The starting design is a 67-residue minibinder that lays its beta strands against a largely helical patch of its target, a DUF6933 domain-containing protein from Actinomycetes.

Target sequence: MGDWYVNATPWQPQVAILVNERTLVPVLIPLAPAASMSKRAPGAIEEVLTAHGMPEGLLAAELDHMREVRIAQTVDRSVVGSMNDFIYLADVWRSRDLSLSLLDLSLRLAHVPCSPLSKRQVFPDAEFAALIANTRSG

Starting binder sequence: SEERIIEAALAQARRLFPGKDIRFNDDLEIRSIRDDDGREIVSVPVLVDGEPNFIQVYEDEVDAILQ

Here is the predicted structure of the unmutated complex.
């Protein structure tokens, strides 16, 4: 799945948002404690990808590849736009329904349409499903 | 213009969410960012069956979307 872009929400307590560079699938994870965030990221990614239906064998291989999440210093500015939209929407949704977990928000955000994906699947969850389907058949 | 950008976003949203009620969400701001190729991407706030969402529209594709 490649690298993950990262940003922080302005929420209290703070939350990190991770966005996959290939699919734009978002993962929300508590930022604190910040020193351990990169070590906690693979577990949070595993939880979200499992919920999207990633097969156990493919997930294990992907997690071995990303022992530590590589944070991209230089980001595609179109991806930054999608990340900003995700942060804004998640804030609106959680303010209207305090029962939504970070997992719930992550799954909802994966169905927000993104222009960087417009030539393939428009939704991150659809792009992820296509990636899984191609990997299984190949 | 902003009016045409909104119109294009609503048309696009109706294609992406067929059969759902699409409205402009005037409670939120229209925002934009310029991508690495210099193209402007506009995020237009909408309601999809009453739920907040965004539709991203390339400014240079507005006329094509509305055709």
């Amino acid at each position: 799945m490649g690298d993950w872009y990262v940003n922080a929400t302005p929420w209290q307590p703070q939350v990190a948002i991770l966005v996959n560079e290939r699919t734009l699938v978002p993962v929300l994870i508590p930022l604190a404690p910040a020193a351990s965030m990169s070590k906690r990221a693979p577990g949070a990614i595993e939880e979200v990808l499992t919920a999207h239906g990633m097969p156990e064998g493919l997930l294990a291989a992907e997690l071995d590849h990303m022992r530590e999440v590589r944070i991209a210093q230089t980001v595609d500015r179109s991806v930054v736009g999608s990340m900003n939209d995700f942060i804004y929407l998640a804030d609106v949704w959680r303010s209207r329904d305090l029962s939504l977990s970070l997992l719930d928000l992550s799954l909802r955000l994966a169905h927000v349409p993104c222009s960087p994906l417009s030539k393939r699947q428009v939704f991150p969850d659809a792009e992820f499903a296509a990636l899984i389907a191609n990997t299984r058949s190949g | 213009s902003e009016e045409r950008i909104i119109e294009a976003a609503l048309a696009q949203a109706r294609r992406l969410f067929p059969g759902k009620d699409i409205r402009f969400n005037d409670d939120l701001e229209i925002r934009s960012i310029r991508d690495d190729d210099g193209r402007e991407i506009v995020s237009v706030p909408v309601l999809v069956d009453g739920e907040p969402n965004f539709i991203q529209v390339y400014e240079d594709e507005v006329d094509a979307i509305l055709q």

Every structure and outcome here is a computed prediction, and none has been checked by experiment. Residues numbered 75 and up are the target's, while lower numbers are the binder's.

Strand 4 of the binder runs across the site. P52 rests on the target's V92, W93 and R96, F54 lies against D85, Y88 and L89, Q56 hydrogen bonds to D85 and S115, and Y58 leans on S115. D85 also takes a hydrogen bond from S43 and a salt bridge from R31. At one end, I33 covers R77, V80 and G81, I41 meets S78, and D36 sits near the target's D76. Around the edges, L28 touches Y88, and L16 and F17 reach the loop residues P113, V122 and F123. Each step modifies the best design so far, called the template.

The first step changes L to F at position 28 and N to D at position 53, and the result ranks about level with the start. The phenylalanine lies against V92, where the leucine met Y88. The aspartate, like the asparagine, only grazes L89, V112 and P113. Neither change is kept.

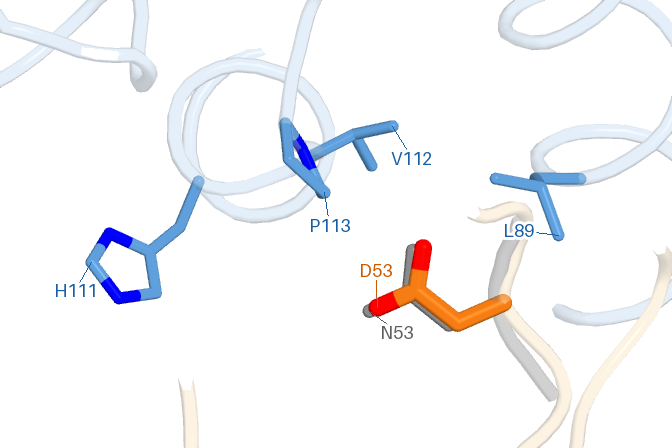
N to D at binder position 53, with the old side chain in gray, the new one in orange, and target residues L89, H111, V112 and P113 in blue. These views use one predicted model apiece and draw its polar contacts as dashes; only those that persist from model to model count as bonds in the text.

Changing Q to I at position 56 together with Y to K at position 58 scores far below the template. The binder can no longer be placed reliably, so there are no new contacts to read. Isoleucine cannot make the side-chain hydrogen bonds of Q56, and lysine removes the ring that rested on S115. Either loss could be responsible.

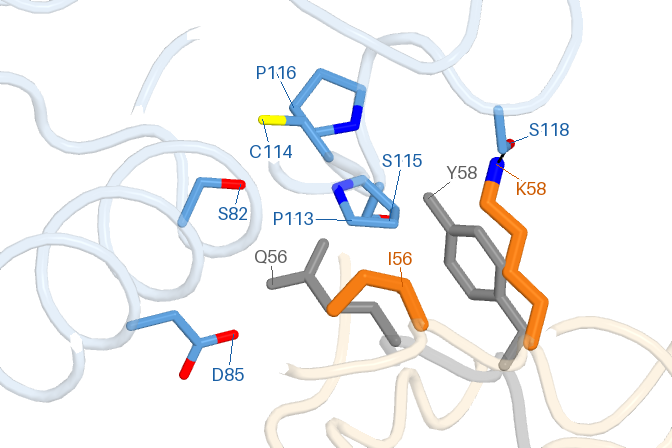
Q to I at position 56 and Y to K at position 58, with target residues including S82, D85 and S115.

Next come N to Q at position 53 and Q to Y at position 56, a pair that ranks lower. Q53 makes only glancing contact. The tyrosine keeps a hydrogen bond to D85 and lies along P113, C114 and S115, but the hydrogen bonds to S115 are gone. Farther off, I33 leaves V80 and G81 and the R34 backbone releases R77, suggesting that the binder has shifted.

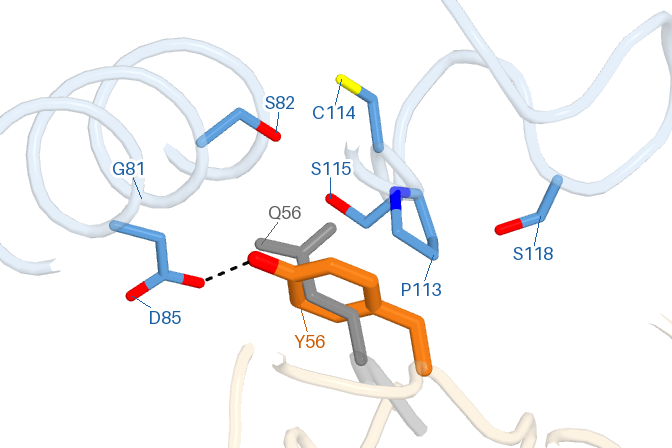
Q to Y at position 56, near the target's D85, P113, C114 and S115.

D to W at position 36 with P to L at position 52 is expected to hurt. The tryptophan removes a negative charge beside D76, lies on R77 and hydrogen bonds to the V75 backbone, all of which looks favorable. The leucine keeps the backbone bond to W93, but its side chain trades W93 and R96 for Y88 and L89. I33 again loses V80 and G81. Added bulk at either position may disturb the seating.

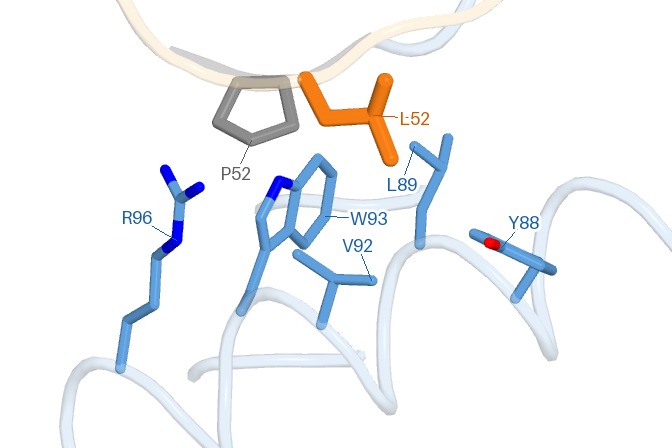
P to L at position 52, among target residues Y88, L89, V92, W93 and R96.

With I to A at position 41 and N to R at position 53, the design ranks far lower. No dependable bound arrangement emerges. Alanine removes most of the side chain that met S78, while arginine puts a long, charged group near L89 and V112. This step alone cannot separate the two effects.

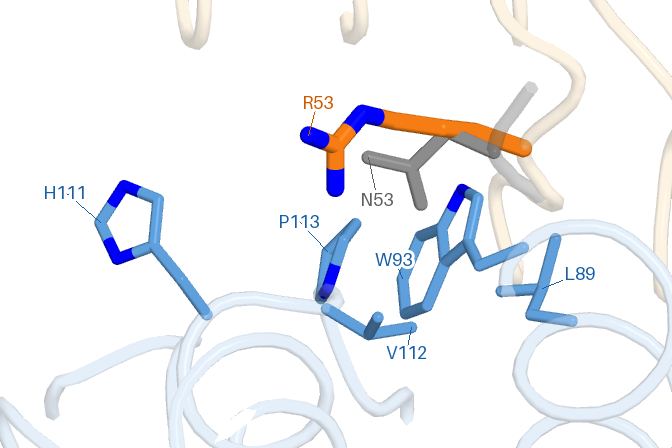
N to R at position 53, with the target's L89, W93, H111, V112 and P113.

The step that makes L to V at position 16 and S to Q at position 43 scores below the template. The valine keeps V122 but exchanges P113 for L117 and F123. The glutamine still hydrogen bonds to D85, though its extra length may push the sheet out of place. Consistent with some movement, I33 slides from V80 and G81 toward S78, and R34 loses its backbone bond to R77.

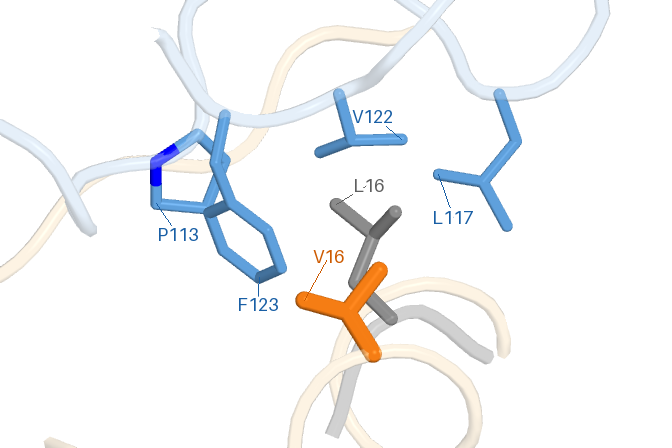
L to V at position 16, beside target residues P113, L117, V122 and F123.

Pairing N to Q at position 53 with A to E at position 64 is expected to enhance affinity. Glutamine is one methylene longer than asparagine and settles against V112, which N53 only brushed. E64, in the second helix, has no lasting contact with the target, and the bond from R34 to R77 drops out. The added reach is a tempting explanation, but Q53 made no such firm contact alongside Y56, and an indirect contribution from E64 remains possible. Both changes enter the template.

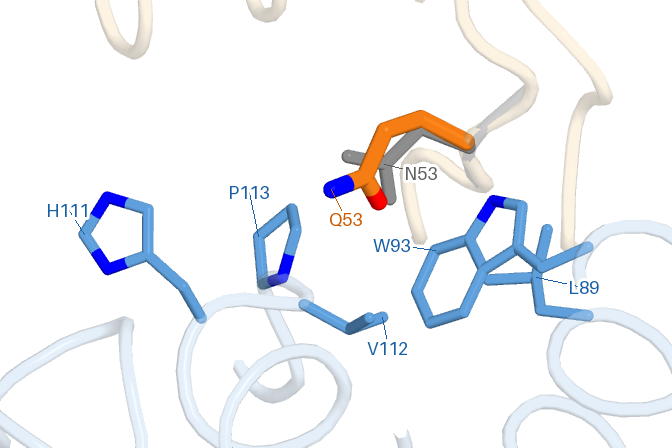
N to Q at position 53, facing the target's L89, W93, H111, V112 and P113.

On this new template, F to Y at position 17 and Q to W at position 56 leave the ranking essentially unchanged. Y17 only skims P113 and F123, where F17 sat firmly. The tryptophan gives up the glutamine's hydrogen bond to S82, but keeps one to D85 and spreads over S78, G81, S82 and C114 through P116. Position 56 can evidently hold a large ring, though gains there may be offset elsewhere. The template stays as it is.

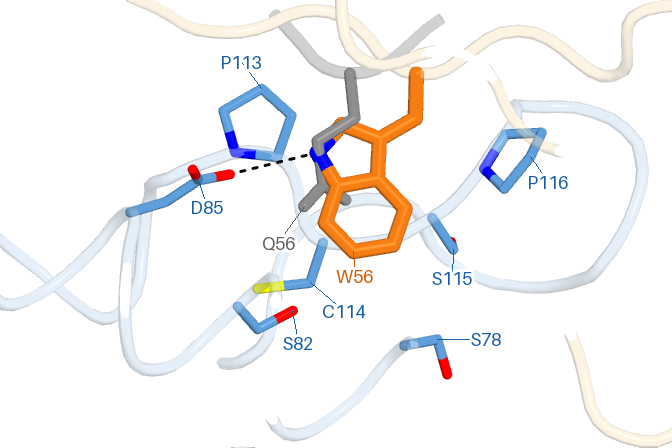
Q to W at position 56, with target residues including S78, S82, D85 and S115.

A variant with Q to I at position 12 and L to I at position 28 ranks lower. Position 12 has no stable target contact either way. L28 touches both Y88 and V92 in the template, whereas isoleucine, which branches closer to the backbone, reaches only Y88. P52 also loses V92. Poorer coverage of that valine may contribute, as may an effect of I12 on the binder's own helix.

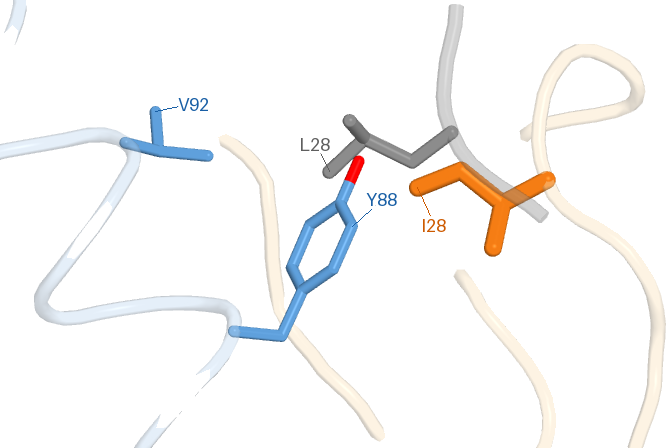
L to I at position 28, next to the target's Y88 and V92.

I to A at position 41, now made alone, is expected to reduce affinity sharply. The complex again has no trustworthy model, so this change is enough to cause a collapse without R53. The contact between I41 and S78 looks modest for such an effect. The isoleucine may also brace the binder's neighboring strand, which a lone methyl group would do poorly.

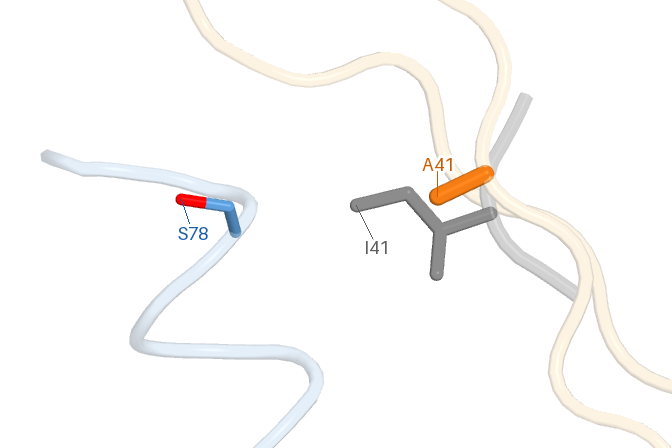
I to A at position 41, with target residue S78.

Two charge reversals, E to R at position 29 and D to K at position 35, together score below the template. The original residues barely reach the target, E29 at Y88 and D35 at R77 and S78, and only a faint contact with S78 survives. L28 loses V92 and I33 loses V80, although D36 also moves clear of D76. The direct contacts explain little here.

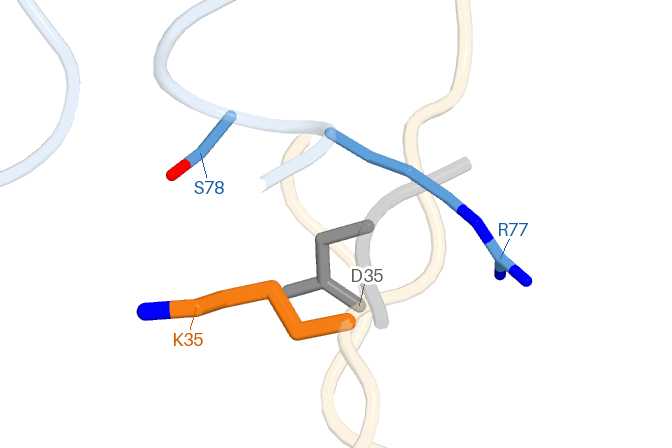
D to K at position 35, near the target's R77 and S78.

The single change of D to N at position 36 scores above the template. Aspartate placed a negative charge close to the target's D76. Asparagine has nearly the same shape, carries no charge and can donate hydrogen bonds. It stays against R77 and bonds to the backbone of V75 and R77, while R34 regains its own backbone bond to R77. Replacing repulsion with hydrogen bonding is the likely benefit, and N36 is carried forward.

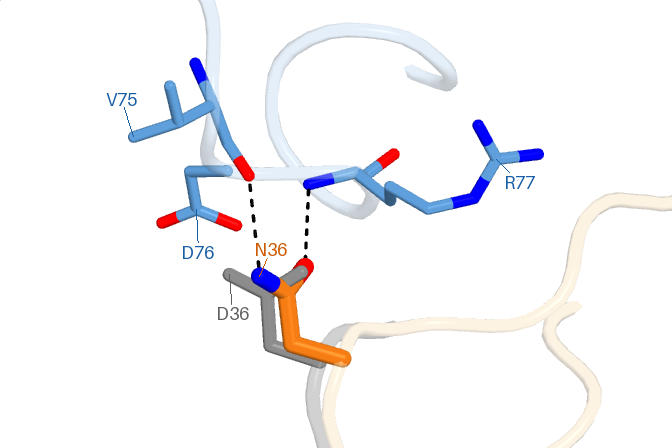
D to N at position 36, alongside target residues V75, D76 and R77.

Q to L at position 53 plus F to W at position 54 ranks far lower. The leucine contacts V112 and P113 but cannot make the hydrogen bond that Q53 now forms with the H111 backbone. The tryptophan meets the same D85, Y88 and L89 as phenylalanine, so its bulk buys no new partners. F17 also loses P113, and Q56 its bond to S82. Crowding against the helix, the missing H111 bond, or both could account for the drop.

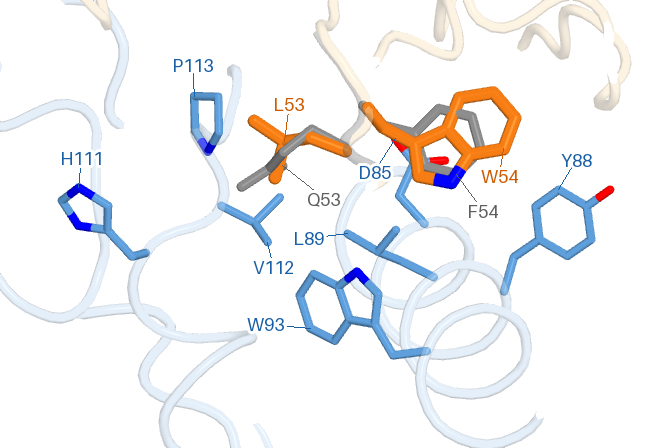
F to W at position 54 and Q to L at position 53, with target residues including D85, Y88, L89, H111 and V112.

Swapping P to G at position 52 and Y to F at position 58 is expected to hurt. Glycine preserves the backbone hydrogen bond to W93 but has no side chain to lay against V92, W93 and R96, and it makes the backbone more flexible. F58 rests on S115 as the tyrosine did. That makes the missing proline ring the likelier cause, though it is not tested alone.

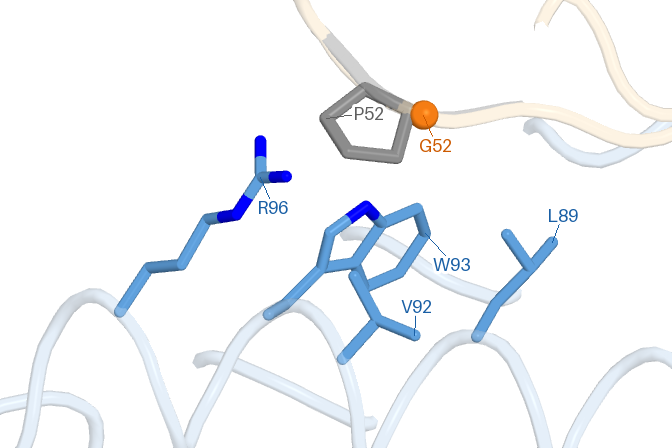
P to G at position 52, with the target's L89, V92, W93 and R96.

N to D at position 25 with L to M at position 28 scores on a par with the template. Position 25 makes no persistent contact before or after, and the methionine holds Y88 while letting go of V92. Losing that contact therefore need not be costly. Neither change is adopted at this step.

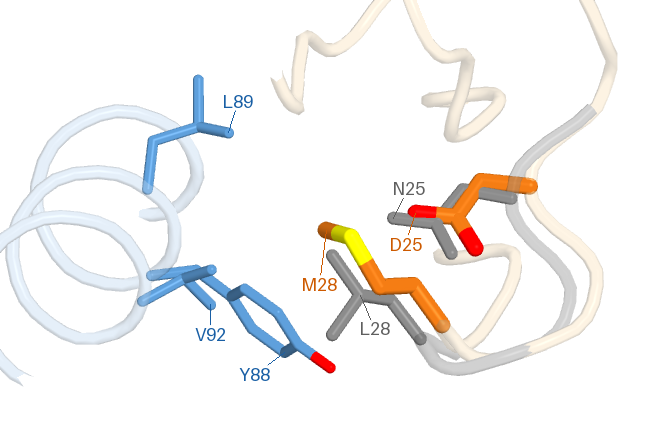
L to M at position 28 and N to D at position 25, with target residues Y88, L89 and V92.

When L to M at position 28 is combined instead with F to L at position 54, the design ranks higher. M28 now touches both Y88 and V92, and the smaller L54 retains D85, Y88 and L89. Leucine may fit the helix more comfortably and leave room for the flexible methionine. The previous step hints that position 54 or the combination matters, but L54 is never tried alone. F17 loses P113 and Q56 its bond to S82, just as in the W54 variant, so those losses probably do not explain that earlier drop. M28 and L54 join the template.

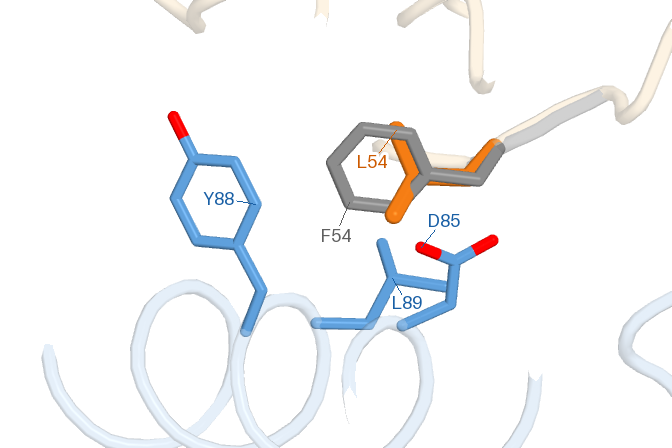
F to L at position 54, against the target's D85, Y88 and L89.

Changing R to M at position 31 and E to I at position 51 is expected to make little difference. In this template R31 simply lies against Y88, without its original salt bridge, and methionine supplies similar contact while also touching D85. Position 51 stays on the fringe, brushing W93 and R108 in place of R96 and R108. The pair is set aside.

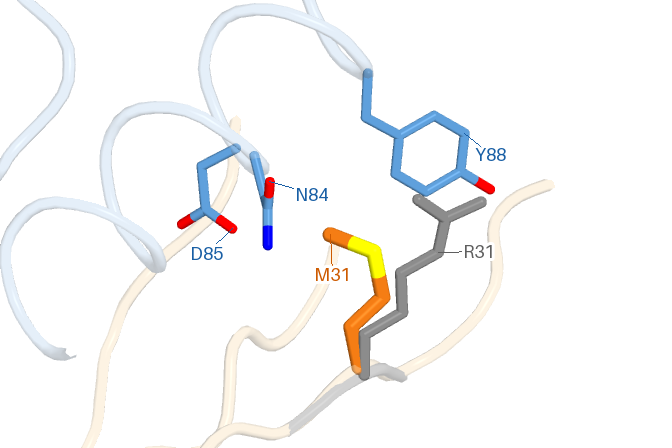
R to M at position 31, near target residues N84, D85 and Y88.

E to G at position 51, by itself, ranks about the same as the template and is not retained. The glutamate's faint contacts with R96 and R108 disappear, which suggests that it gains little from being near those arginines despite its opposite charge.

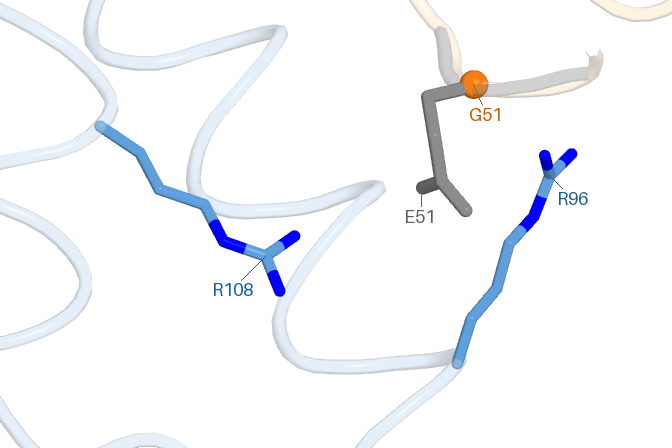
E to G at position 51, with the target's R96 and R108.

G to A at position 50 scores roughly even with the template. This loop residue hydrogen bonds to R96 through its backbone, and alanine does the same, with no new contact from the methyl group. G50 stays.

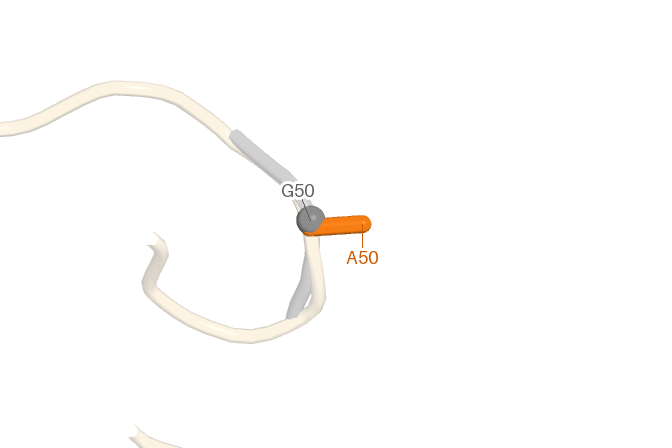
G to A at position 50, with no target residue close enough to be drawn.

The best design overall ranks far higher than the start and has a confidently predicted interface. It carries L to M at position 28, D to N at position 36, N to Q at position 53, F to L at position 54 and A to E at position 64.

Final binder sequence: SEERIIEAALAQARRLFPGKDIRFNDDMEIRSIRDNDGREIVSVPVLVDGEPQLIQVYEDEVDEILQ

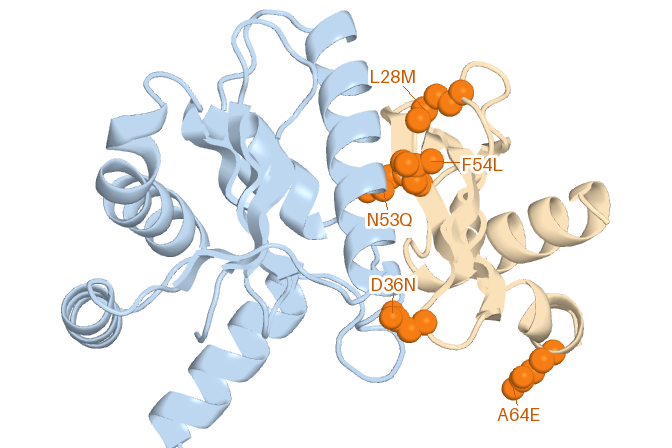
The final complex, with the target in pale blue, the binder in pale orange, and the side chains that differ from the start as orange spheres.

For this target, the predictions favor moderately sized nonpolar side chains along the helix from D85 to R96: leucine at binder position 54, methionine at 28 and proline at 52. At the other end of the site, they favor isoleucine at 41 against S78, with I33 seated on R77, V80 and G81, and a neutral amide at 36 that can bond to the target's backbone. D85 is served by hydrogen bond donors, S43 and Q56 in the best design, while glutamine at 53 reaches both V112 and the H111 backbone. Positions 31, 50 and 51 appear tolerant of the changes tried.

The clearest things to avoid are cutting position 41 down to alanine and leaving a negative charge at 36 beside D76. Paired changes also argue, less directly, against tryptophan at 54 with leucine at 53, against replacing P52, and against a side chain at 56 that cannot hydrogen bond to D85.